The target was S-methyl-5'-thioadenosine phosphorylase from Protostomia.

Target sequence: MKVGIIGGSGLDDPEILENQKEIHVTTPFGEPSDALLEGTIAGVPCVLLARHGRKHSLMPANINFRANIWALKSVGCTHVLASNACGGLQEHTKPGDLVVLDQFFDRTQAARKHVANVYEPGKPRTAEGPHLHTTGSCVTIEGPRFSSCCESRVFHSWGLDVINMTLVPEVVLAKEAGLCYSSIAIVTDYDSWKASEVPVSVEVVIANFKKTAETVKKVFVEAIKLLQTKDWTKTVLKAQALAEQSRQDVH

Starting minibinder sequence: SQYDLILKVFESPELMRKFIRFLYRPFGVPLNEDPENLTDDEKRIILRYYGILMFEYGGITEEELKKVN

Folding the sequences together gives this model.
């Protein structure tokens, strides 16, 4: 078992990945977002990839998702654990919360609802942090603009839990590659459906971001440890078999 | 740190103007370029984008921000 980790800030921290080395991969689809960072987390072989690049701010439309997924597969990854920054669409998906995404609704080209995860990363312990929701749905929009207040209220009224711009097509491509994919949403705000009459405190918001970042690191480390406690052979073979059948039927 | 940078941005009108212009460039979000009269709604928008920048994009350095025209 080798785990690809796709995300942003804090997940490429040297403190997380032991014996870190860079690997540069070229793919048939071009260059991935950045070099891969190979190493171990709690004895588990891991490969980190900065979705938006470490030095380049890649807009969601400019991310080479196919190259990213291909690169992780080409270096032997069987699992992907991703993070996505999300707006919360429900009262219960509060800023600072984390959500294991199990459903998605694709608003980038056509409306549809699909299963987002192939595996559940377990229930990492967050004794003193924000809540970790073990299920939740995500709407993905094309961007780069945020939802209008009207759009956000529609998504809220549909019962969707979070919103982002990056879960799709990453989840689809990972499944097509036969990878066991799971995503943990990081709720950073309430999107625009919820009006706020509470005065803004810049210092409080920044302190909460810092606490959230520390919680994300802890949750990812615990999730990786929990993956090591299970034999994934059957799950990996099933994901590969489903991917092979899907390739025969697509395009 | 990224936390120290955004606090510095809220204290510096020059850095805030650069940050507002940076938000326009990659995200296409026009904000008023009057950093001394930000409403609470504008501050929420700035902090929302900063959260996305941090948790999704890996942040921005002070050097990168100072290069914004």
């Amino acid at each position: 078992m080798k785990v690809g980790i796709i995300g942003g800030s804090g997940l490429d921290d040297p403190e997380i990945l032991e014996n870190q080395k860079e690997i540069h991969v070229t793919t048939p689809f071009g260059e991935p977002s950045d070099a891969l960072l190979e190493g171990t987390i709690a004895g588990v072989p891991c490969v980190l990839l900065a979705r938006h690049g470490r030095k380049h701010s890649l807009m969601p439309a400019n991310i080479n998702f196919r190259a990213n997924i291909w690169a992780l597969k080409s270096v032997g990854c069987t699992h992907v654990l991703a993070s996505n920054a999300c707006g919360g669409l429900q009262e219960h998906t509060k800023p600072g919360d984390l959500v294991v995404l199990d459903q998605f609704f694709d608003r980038t080209q056509a409306a549809r609802k699909h299963v987002a995860n192939v595996y559940e990363p377990g229930k990492p312990r967050t004794a003193e942090g924000p809540h970790l929701h073990t299920t939740g749905s995500c709407v993905t929009i094309e961007g780069p603009r945020f939802s209008s207040c009207c759009e956000s209220r529609v998504f809220h009224s549909w019962g969707l839990d979070v919103i982002n711009m990056t879960l799709v097509p990453e989840v689809v491509l990972a499944k097509e590659a036969g990878l066991c994919y799971s995503s943990i949403a990081i709720v950073t705000d309430y999107d625009s459906w919820k009006a706020s009459e509470v005065p803004v405190s810049v210092e409080v918001v920044i302190a909460n971001f810092k606490k959230t970042a520390e919680t994300v690191k802890k949750v990812f480390v615990e999730a990786i440890k929990l993956l090591q406690t299970k034999d994934w052979t059957k799950t990996v073979l099933k994901a590969q078999a489903l991917a092979e059948q899907s390739r025969q039927d697509v395009h | 740190s990224q936390y120290d940078l955004i606090l510095k941005v809220f204290e510096s009108p020059e850095l805030m103007r650069k940050f507002i212009r940076f938000l326009y460039r990659p995200f296409g979000v026009p904000l008023n370029e009057d950093p001394e009269n930000l409403t609470d709604d504008e501050k929420r928008i700035i902090l929302r984008y900063y959260g996305i920048l941090m948790f999704e994009y890996g942040g921005i350095t002070e050097e990168e921000l100072k290069k914004v025209n």

All structures and binding effects described here were predicted by computation, and none was measured.

In trial 1, the Y3A+K43Q+R44K+F55S variant showed greatly reduced predicted binding, so the starting design remained the incumbent. Binder Phe55 had nestled among target Ile186, Thr188, Phe209, Thr212 and Ala213, while binder Tyr3 lay against target Ile206, Phe209 and Lys210. Binder Lys43 and Arg44 had both touched target Val200. The variant could not be placed reliably, but shrinking two aromatic side chains plausibly removed much of the hydrophobic packing.

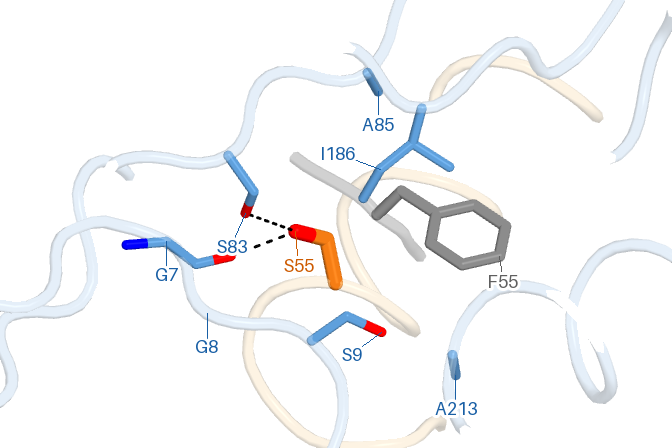
F55S is shown with the old side chain in gray, the new one in orange, and target residues including Ser9, Ile186 and Ala213 in blue. Here and below, any dashes link polar atoms that lie close in one sampled model; the discussion ignores those that don't recur across predictions.

In trial 2, K43A+L47Q+F55R+Y57F was predicted to be highly detrimental to binding and was discarded. Binder Leu47 had rested on target Val202, Val205 and Ile206, and binder Tyr57 on target His52. No dependable complex emerged. Arginine at binder position 55 was a reasonable suspect, since burying a charge among largely nonpolar neighbors is costly.

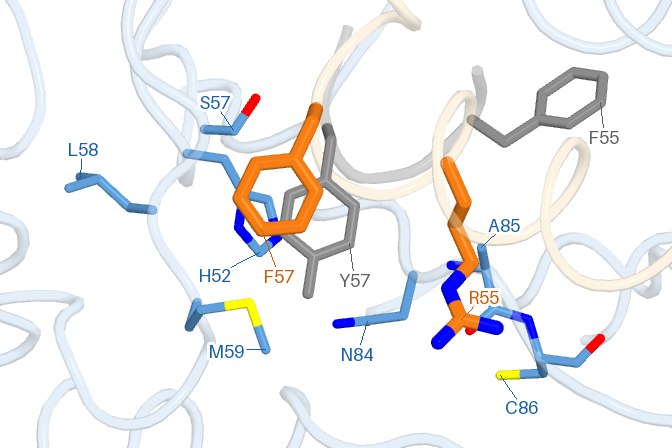
F55R+Y57F is overlaid on the incumbent's pose near target His52, Asn84 and Ala85.

For the Y3F+R44E+L47R+R48L variant of trial 3, predicted affinity declined sharply, and the incumbent stayed. Binder Arg48 had formed a salt bridge with target Asp189 and leaned on target Phe146, while binder Arg44 hydrogen-bonded to the backbone of target Val198. The new arrangement was uncertain, but leucine cannot form that bridge, and a glutamate side chain cannot replace arginine as a hydrogen-bond donor.

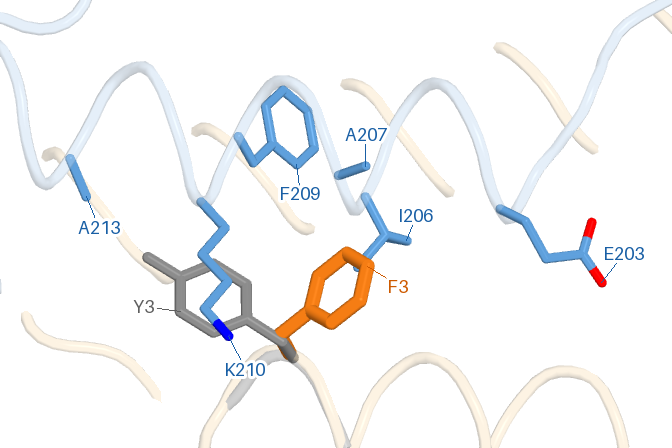
Y3F is overlaid on the incumbent's pose beside target Ile206, Phe209 and Lys210.

Trial 4 tested F27V+R44L+L47F+F55A, a probable severe impairment in the model, and it was dropped. Binder Phe27 had contacted target Met59, and no trustworthy pose showed what valine did instead. Alanine at binder position 55 would leave most of the ring's pocket empty, though the other mutations could also have contributed.

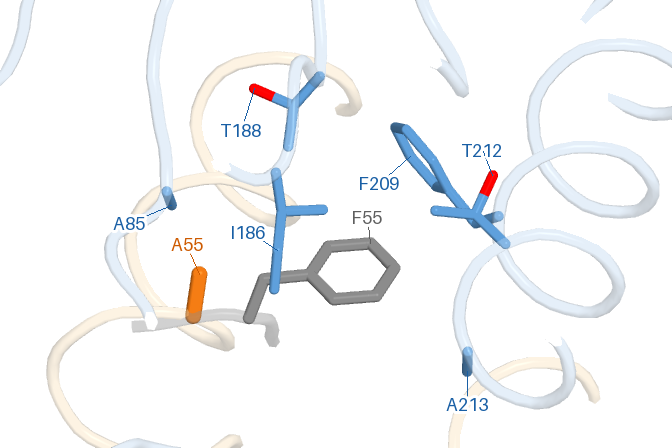
F55A is overlaid on the incumbent's pose among target Ile186, Thr188, Phe209 and Ala213.

The binder with I52V+M54Q+F55L+Y57A, in trial 5, was a far weaker predicted hit than the incumbent and was set aside. Binder Ile52 had touched target Phe146, and the backbone of binder Met54 had hydrogen-bonded to that of target Ser9. The variant had no reliable placement. Smaller side chains at binder positions 52, 55 and 57 may have filled the site poorly despite being hydrophobic.

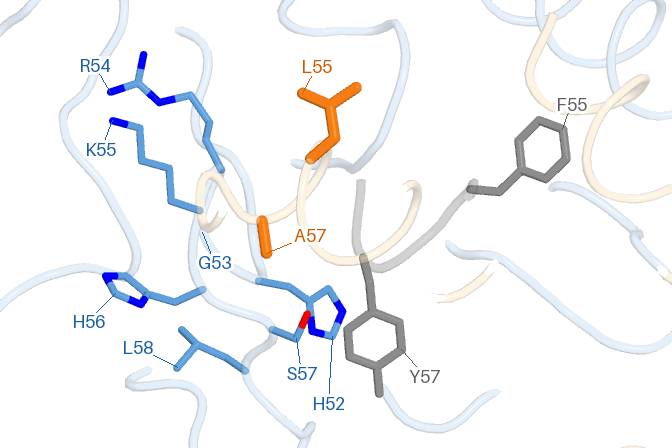
F55L+Y57A is overlaid on the incumbent's pose along the target loop from His52 to Leu58.

In trial 6, the modelled interface for L7R+E33F+Y50F+G51A was likely better than the incumbent's, and all four mutations were carried forward. Binder Arg7 kept leucine's contacts with target Glu203 and Ile206 and added a salt bridge to that glutamate, although it approached the like charge of target Lys210. Binder Ala51 settled against target Thr188 and Phe209, which glycine had only grazed; alanine also generally favors a helix.

Binder Phe50 gave up most of tyrosine's packing on target Ile206 and Phe209, and binder position 33 made no lasting contact before or after. Elsewhere, binder Ile6 gained target Phe209, binder Leu47 lost target Val202 and Ile206, and binder Met54 lost its bond to the backbone of target Ser9. The new bridge and methyl group may have outweighed these losses, but neither was tested alone.

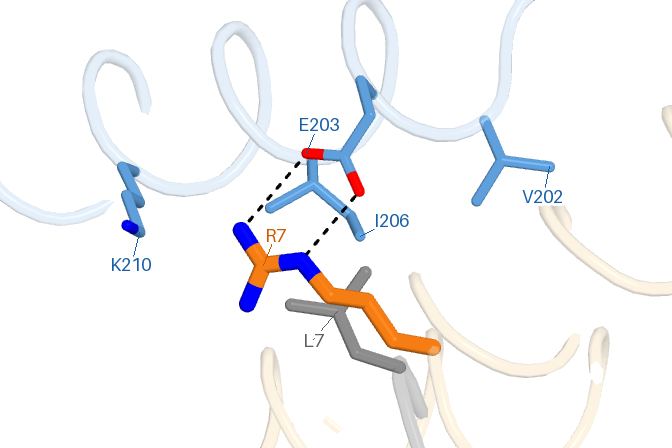
L7R is shown with target Val202, Glu203, Ile206 and Lys210.

In trial 7, the D40M+R44I+R48Y+G58H variant showed much poorer computed binding than the new incumbent and was rejected. Binder Arg48 had been bridging both target Asp189 and Asp191, binder Asp40 had touched target Val200, and binder Gly58 had only skimmed the surface. No convincing pose was found. Removing both arginines probably cost the charge pairing as well as the bond to target Val198.

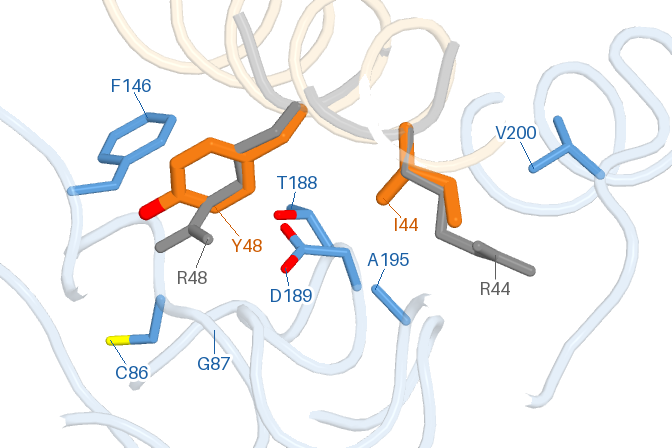
R48Y+R44I is overlaid on the incumbent's pose near target Phe146, Asp189 and Val200.

Applied in trial 8, Y3F+Y24E+F27M+Y57F was predicted to be roughly neutral for binding, so the incumbent stood. Binder Phe3 preserved tyrosine's contacts, suggesting that the ring mattered more than the hydroxyl. Binder Phe57 lost the packing on target His52 and His56 and a hydrogen bond to the backbone of target Leu58. In possible compensation, binder Met27 sat more firmly on target Met59 and Pro144, and binder Asp40 gained a bond to the backbone of target Val200. Binder position 24 stayed out of steady contact.

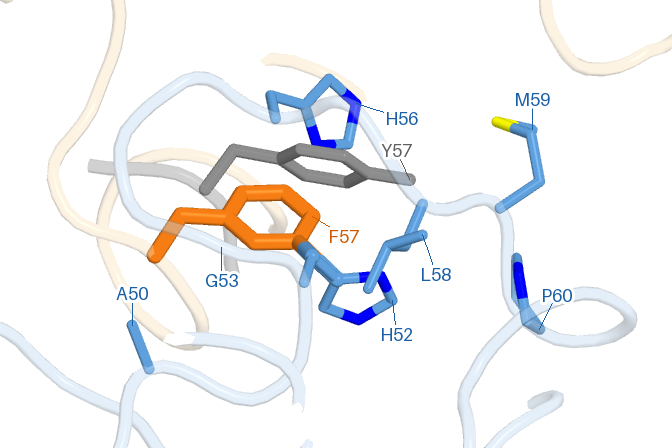
Y57F is shown with target Ala50, His52, Gly53, His56 and Leu58.

For Y3L+K43R+L47P+R48K in trial 9, expected affinity fell steeply, and the variant was not kept. Binder Leu47 had contacted target Val205 from within the third helix, which carried much of the interface. Proline lacks the backbone hydrogen that a helix needs, so it may have distorted this segment, and the shorter lysine at binder position 48 may have reached the target aspartates less well. The pose was too uncertain to check either idea.

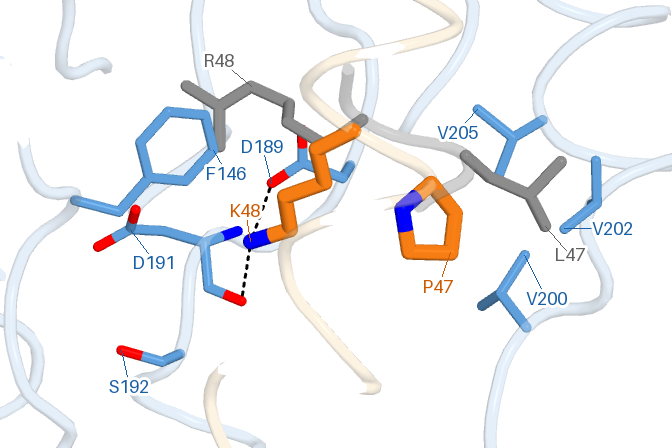
R48K+L47P is shown with target Phe146, Asp189, Asp191 and Val205.

Trial 10 introduced D40E+R44E+L47D+F55M, a probable large impairment by prediction, which left the incumbent in place. No reliable complex was obtained. The mutations would put a carboxylate beside nonpolar target Val205, reverse the charge that had met the backbone of target Val198, and trade the rigid ring of binder Phe55 for a flexible chain.

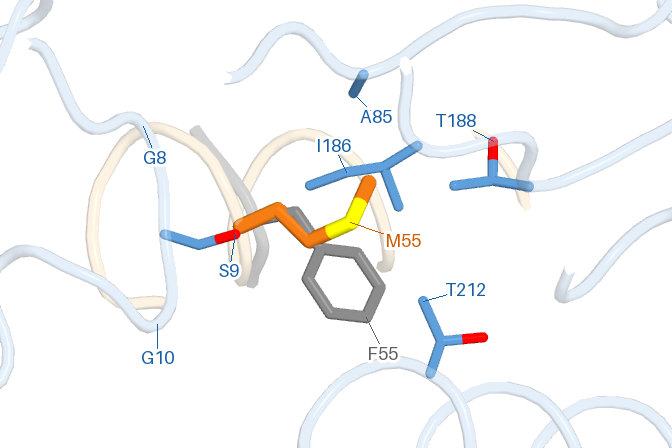
F55M is overlaid on the incumbent's pose near target Ser9, Ile186, Thr188 and Thr212.

In trial 11, the binder with Y3F+R25Q+Y57F+I60L was a much weaker computed hit and was discarded. It adopted a different pose, with binder Phe57 leaving target His52 and His56 for a patch that included target His79, Tyr181 and Trp232, and binder Phe3 merely brushing target Glu120 and Pro121. The old contacts did not explain this: Y3F+Y57F had been tolerated in trial 8, and binder Arg25 and Ile60 had made little or no contact.

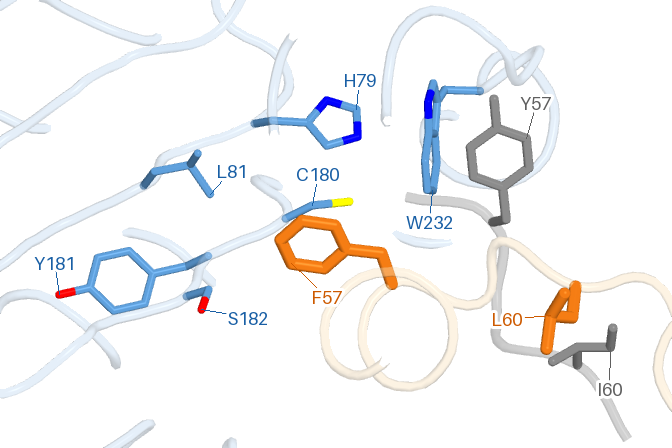
Y57F+I60L is shown near target His79, Tyr181 and Trp232, with the old binder laid onto the new pose.

The predicted interface for I6R+F10L+F27H+I60H, in trial 12, was likely far worse than that of the incumbent, which was retained. Binder Ile6 had lain against target Ile206 and Phe209, and binder Phe10 against target Val202. The variant could not be positioned with confidence. A charge and a smaller side chain may both have suited this hydrophobic face of the target helix poorly.

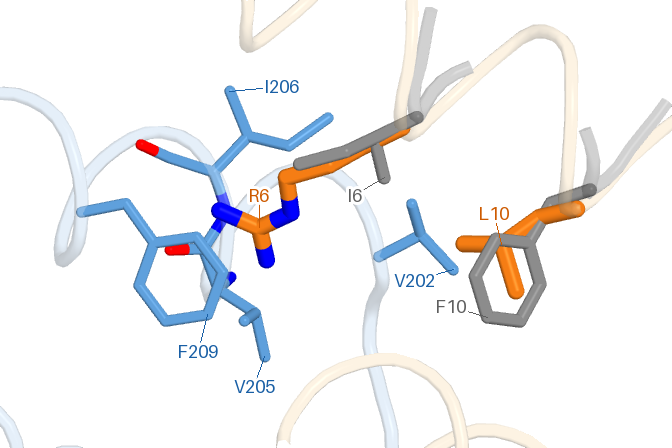
I6R+F10L is overlaid on the incumbent's pose beside target Val202, Val205, Ile206 and Phe209.

In trial 13, the R25I+F55I+Y57Q+G58Y variant showed greatly reduced modelled binding and was dropped. The pose shifted, and binder Ile55 reached only target Ala85 and Ile186, losing the ring's contacts with target Thr188, Phe209, Thr212 and Ala213. Binder Ile6 and Met54 also left target Phe209. Binder Gln57 scarcely met the target, and binder Ile25 and Tyr58 made no steady contact. A short, branched side chain appeared unable to span the pocket as phenylalanine had.

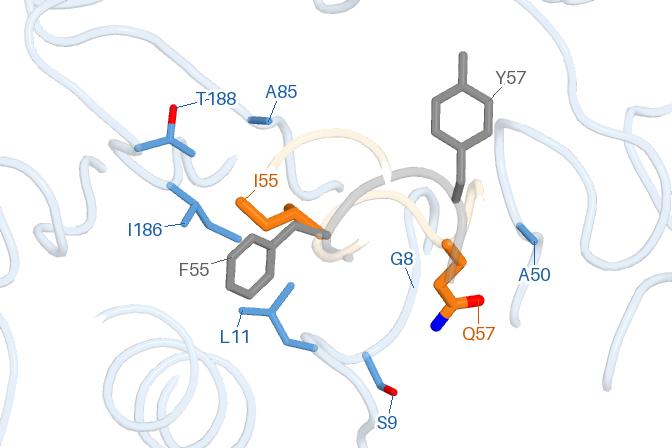
F55I+Y57Q is shown with target Ser9, Ala50, Ala85, Ile186 and Thr188.

In trial 14, S1D+Y3F+E56D+Y57F was predicted to be detrimental to binding and was not adopted. Binder Glu56 had formed a salt bridge with target Arg51 and a hydrogen bond with target His52. Aspartate, one methylene shorter, lost both while still touching target Asn84 and Ala85. Binder Phe3 kept its packing, binder Phe57 retained only target His52, and binder Asp1 had no regular partner. Lost reach at binder position 56 was a likely explanation, although that mutation was not isolated.

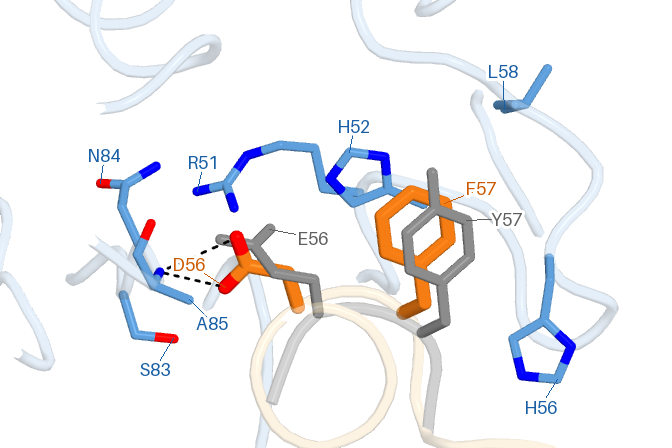
E56D+Y57F is shown with target Arg51, His52, Asn84 and Ala85.

For the I6R+R44Q+F55Y+Y57A variant of trial 15, computed affinity dropped far below that of the incumbent, which stayed. With no credible pose, the cause remained open. Tyrosine at binder position 55 kept the ring but added a hydroxyl that the pocket may not have accommodated, while the other mutations altered side chains that had met target Ile206, Val198 and His52.

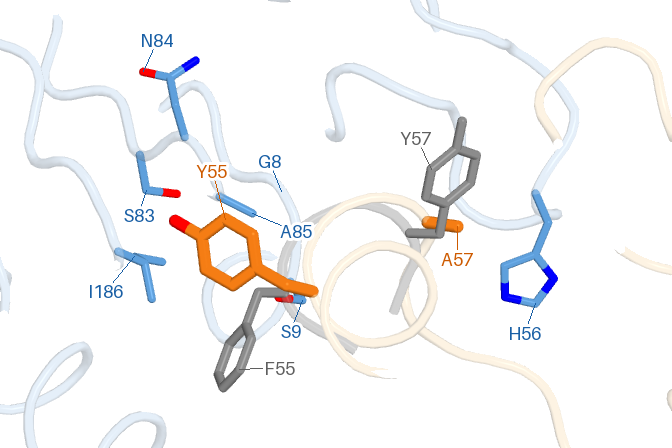
F55Y+Y57A is overlaid on the incumbent's pose near target Ser9, His56, Ser83 and Ile186.

Trial 16 brought Y3A+I6M+F27Y+L47Q, a probable impairment of predicted binding, and was rejected. Binder Ala3 kept target Lys210 but lost target Ile206 and Phe209, and binder Asp40 and Lys43 parted from target Val200. Binder Gln47 still touched target Val205, which binder Met6 now also reached. Binder Tyr27 engaged target Met59 and Pro60, and binder Asp4 gained a salt bridge with target Lys210. These additions apparently failed to offset the lost packing.

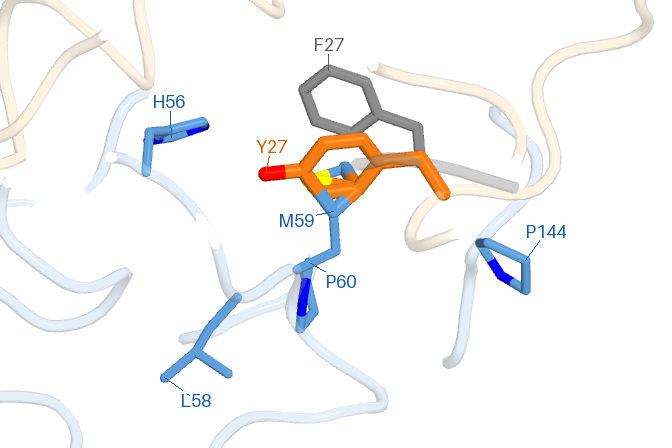
F27Y is shown with target Met59, Pro60 and Pro144.

In trial 17, the binder with Y3F+P26R+M54F+Y57F was a stronger predicted hit and became the incumbent. Binder Arg26 hydrogen-bonded to the backbone of target His56, whereas proline had only brushed target Met59, and binder Glu56 gained packing and a hydrogen bond with target Thr166. All three new phenylalanines made less contact than their predecessors: binder Phe3 lost target Ile206, binder Phe54 only grazed target Ser9, and binder Phe57 hardly reached target His52 and Gly53. The new hydrogen bonds may have helped, but the contacts explained the gain only in part.

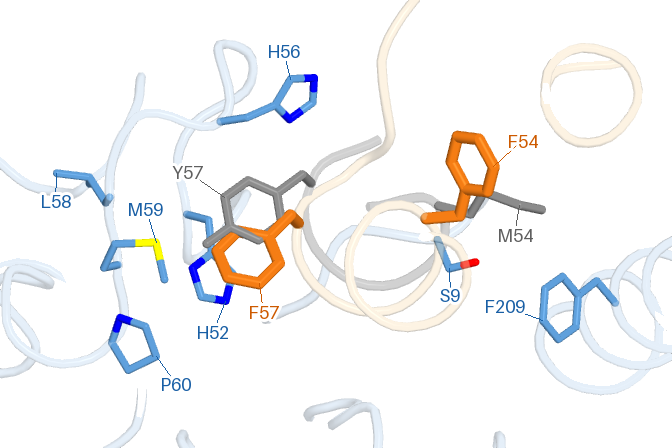
Y57F+M54F is shown with target Ser9, His52, His56 and Phe209.

The best design overall combined L7R+E33F+Y50F+G51A with Y3F+P26R+M54F+Y57F. It was predicted to bind far better than the starting design, and its interface was modelled with confidence.

Final sequence: SQFDLIRKVFESPELMRKFIRFLYRRFGVPLNFDPENLTDDEKRIILRYFAILFFEFGGITEEELKKVN

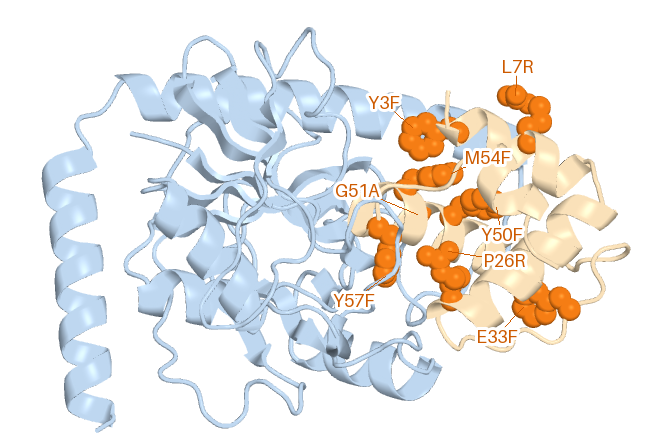
The whole final complex is shown with the target in pale blue, the binder in pale orange, and the side chains that differ from the start as orange spheres.

Taken together, the predictions favored a binder anchored by its third helix. They favored phenylalanine at binder position 55, in the pocket lined by target Ile186, Thr188, Phe209, Thr212 and Ala213, and a glutamate at binder position 56 long enough to reach target Arg51. They also favored binder Arg48 against target Asp189 and Asp191, binder Arg44 at the backbone of target Val198, and binder Leu47 on target Val205. Along the target helix from Val202 to Lys210, the preferred binder offered an aromatic ring at position 3 and hydrophobic side chains at positions 6 and 10. Predicted gains came with binder Arg7 opposite target Glu203, binder Ala51 against target Thr188 and Phe209, and binder Arg26 at the backbone of target His56.

Because mutations always came in groups, these assignments remained inferences. The predictions disfavored every variant that replaced binder Phe55, Arg44, Leu47 or Arg48, even conservatively, along with those that shortened binder Glu56, removed the ring at binder position 3, or put a charge at binder position 6 against the target's hydrophobic helix face.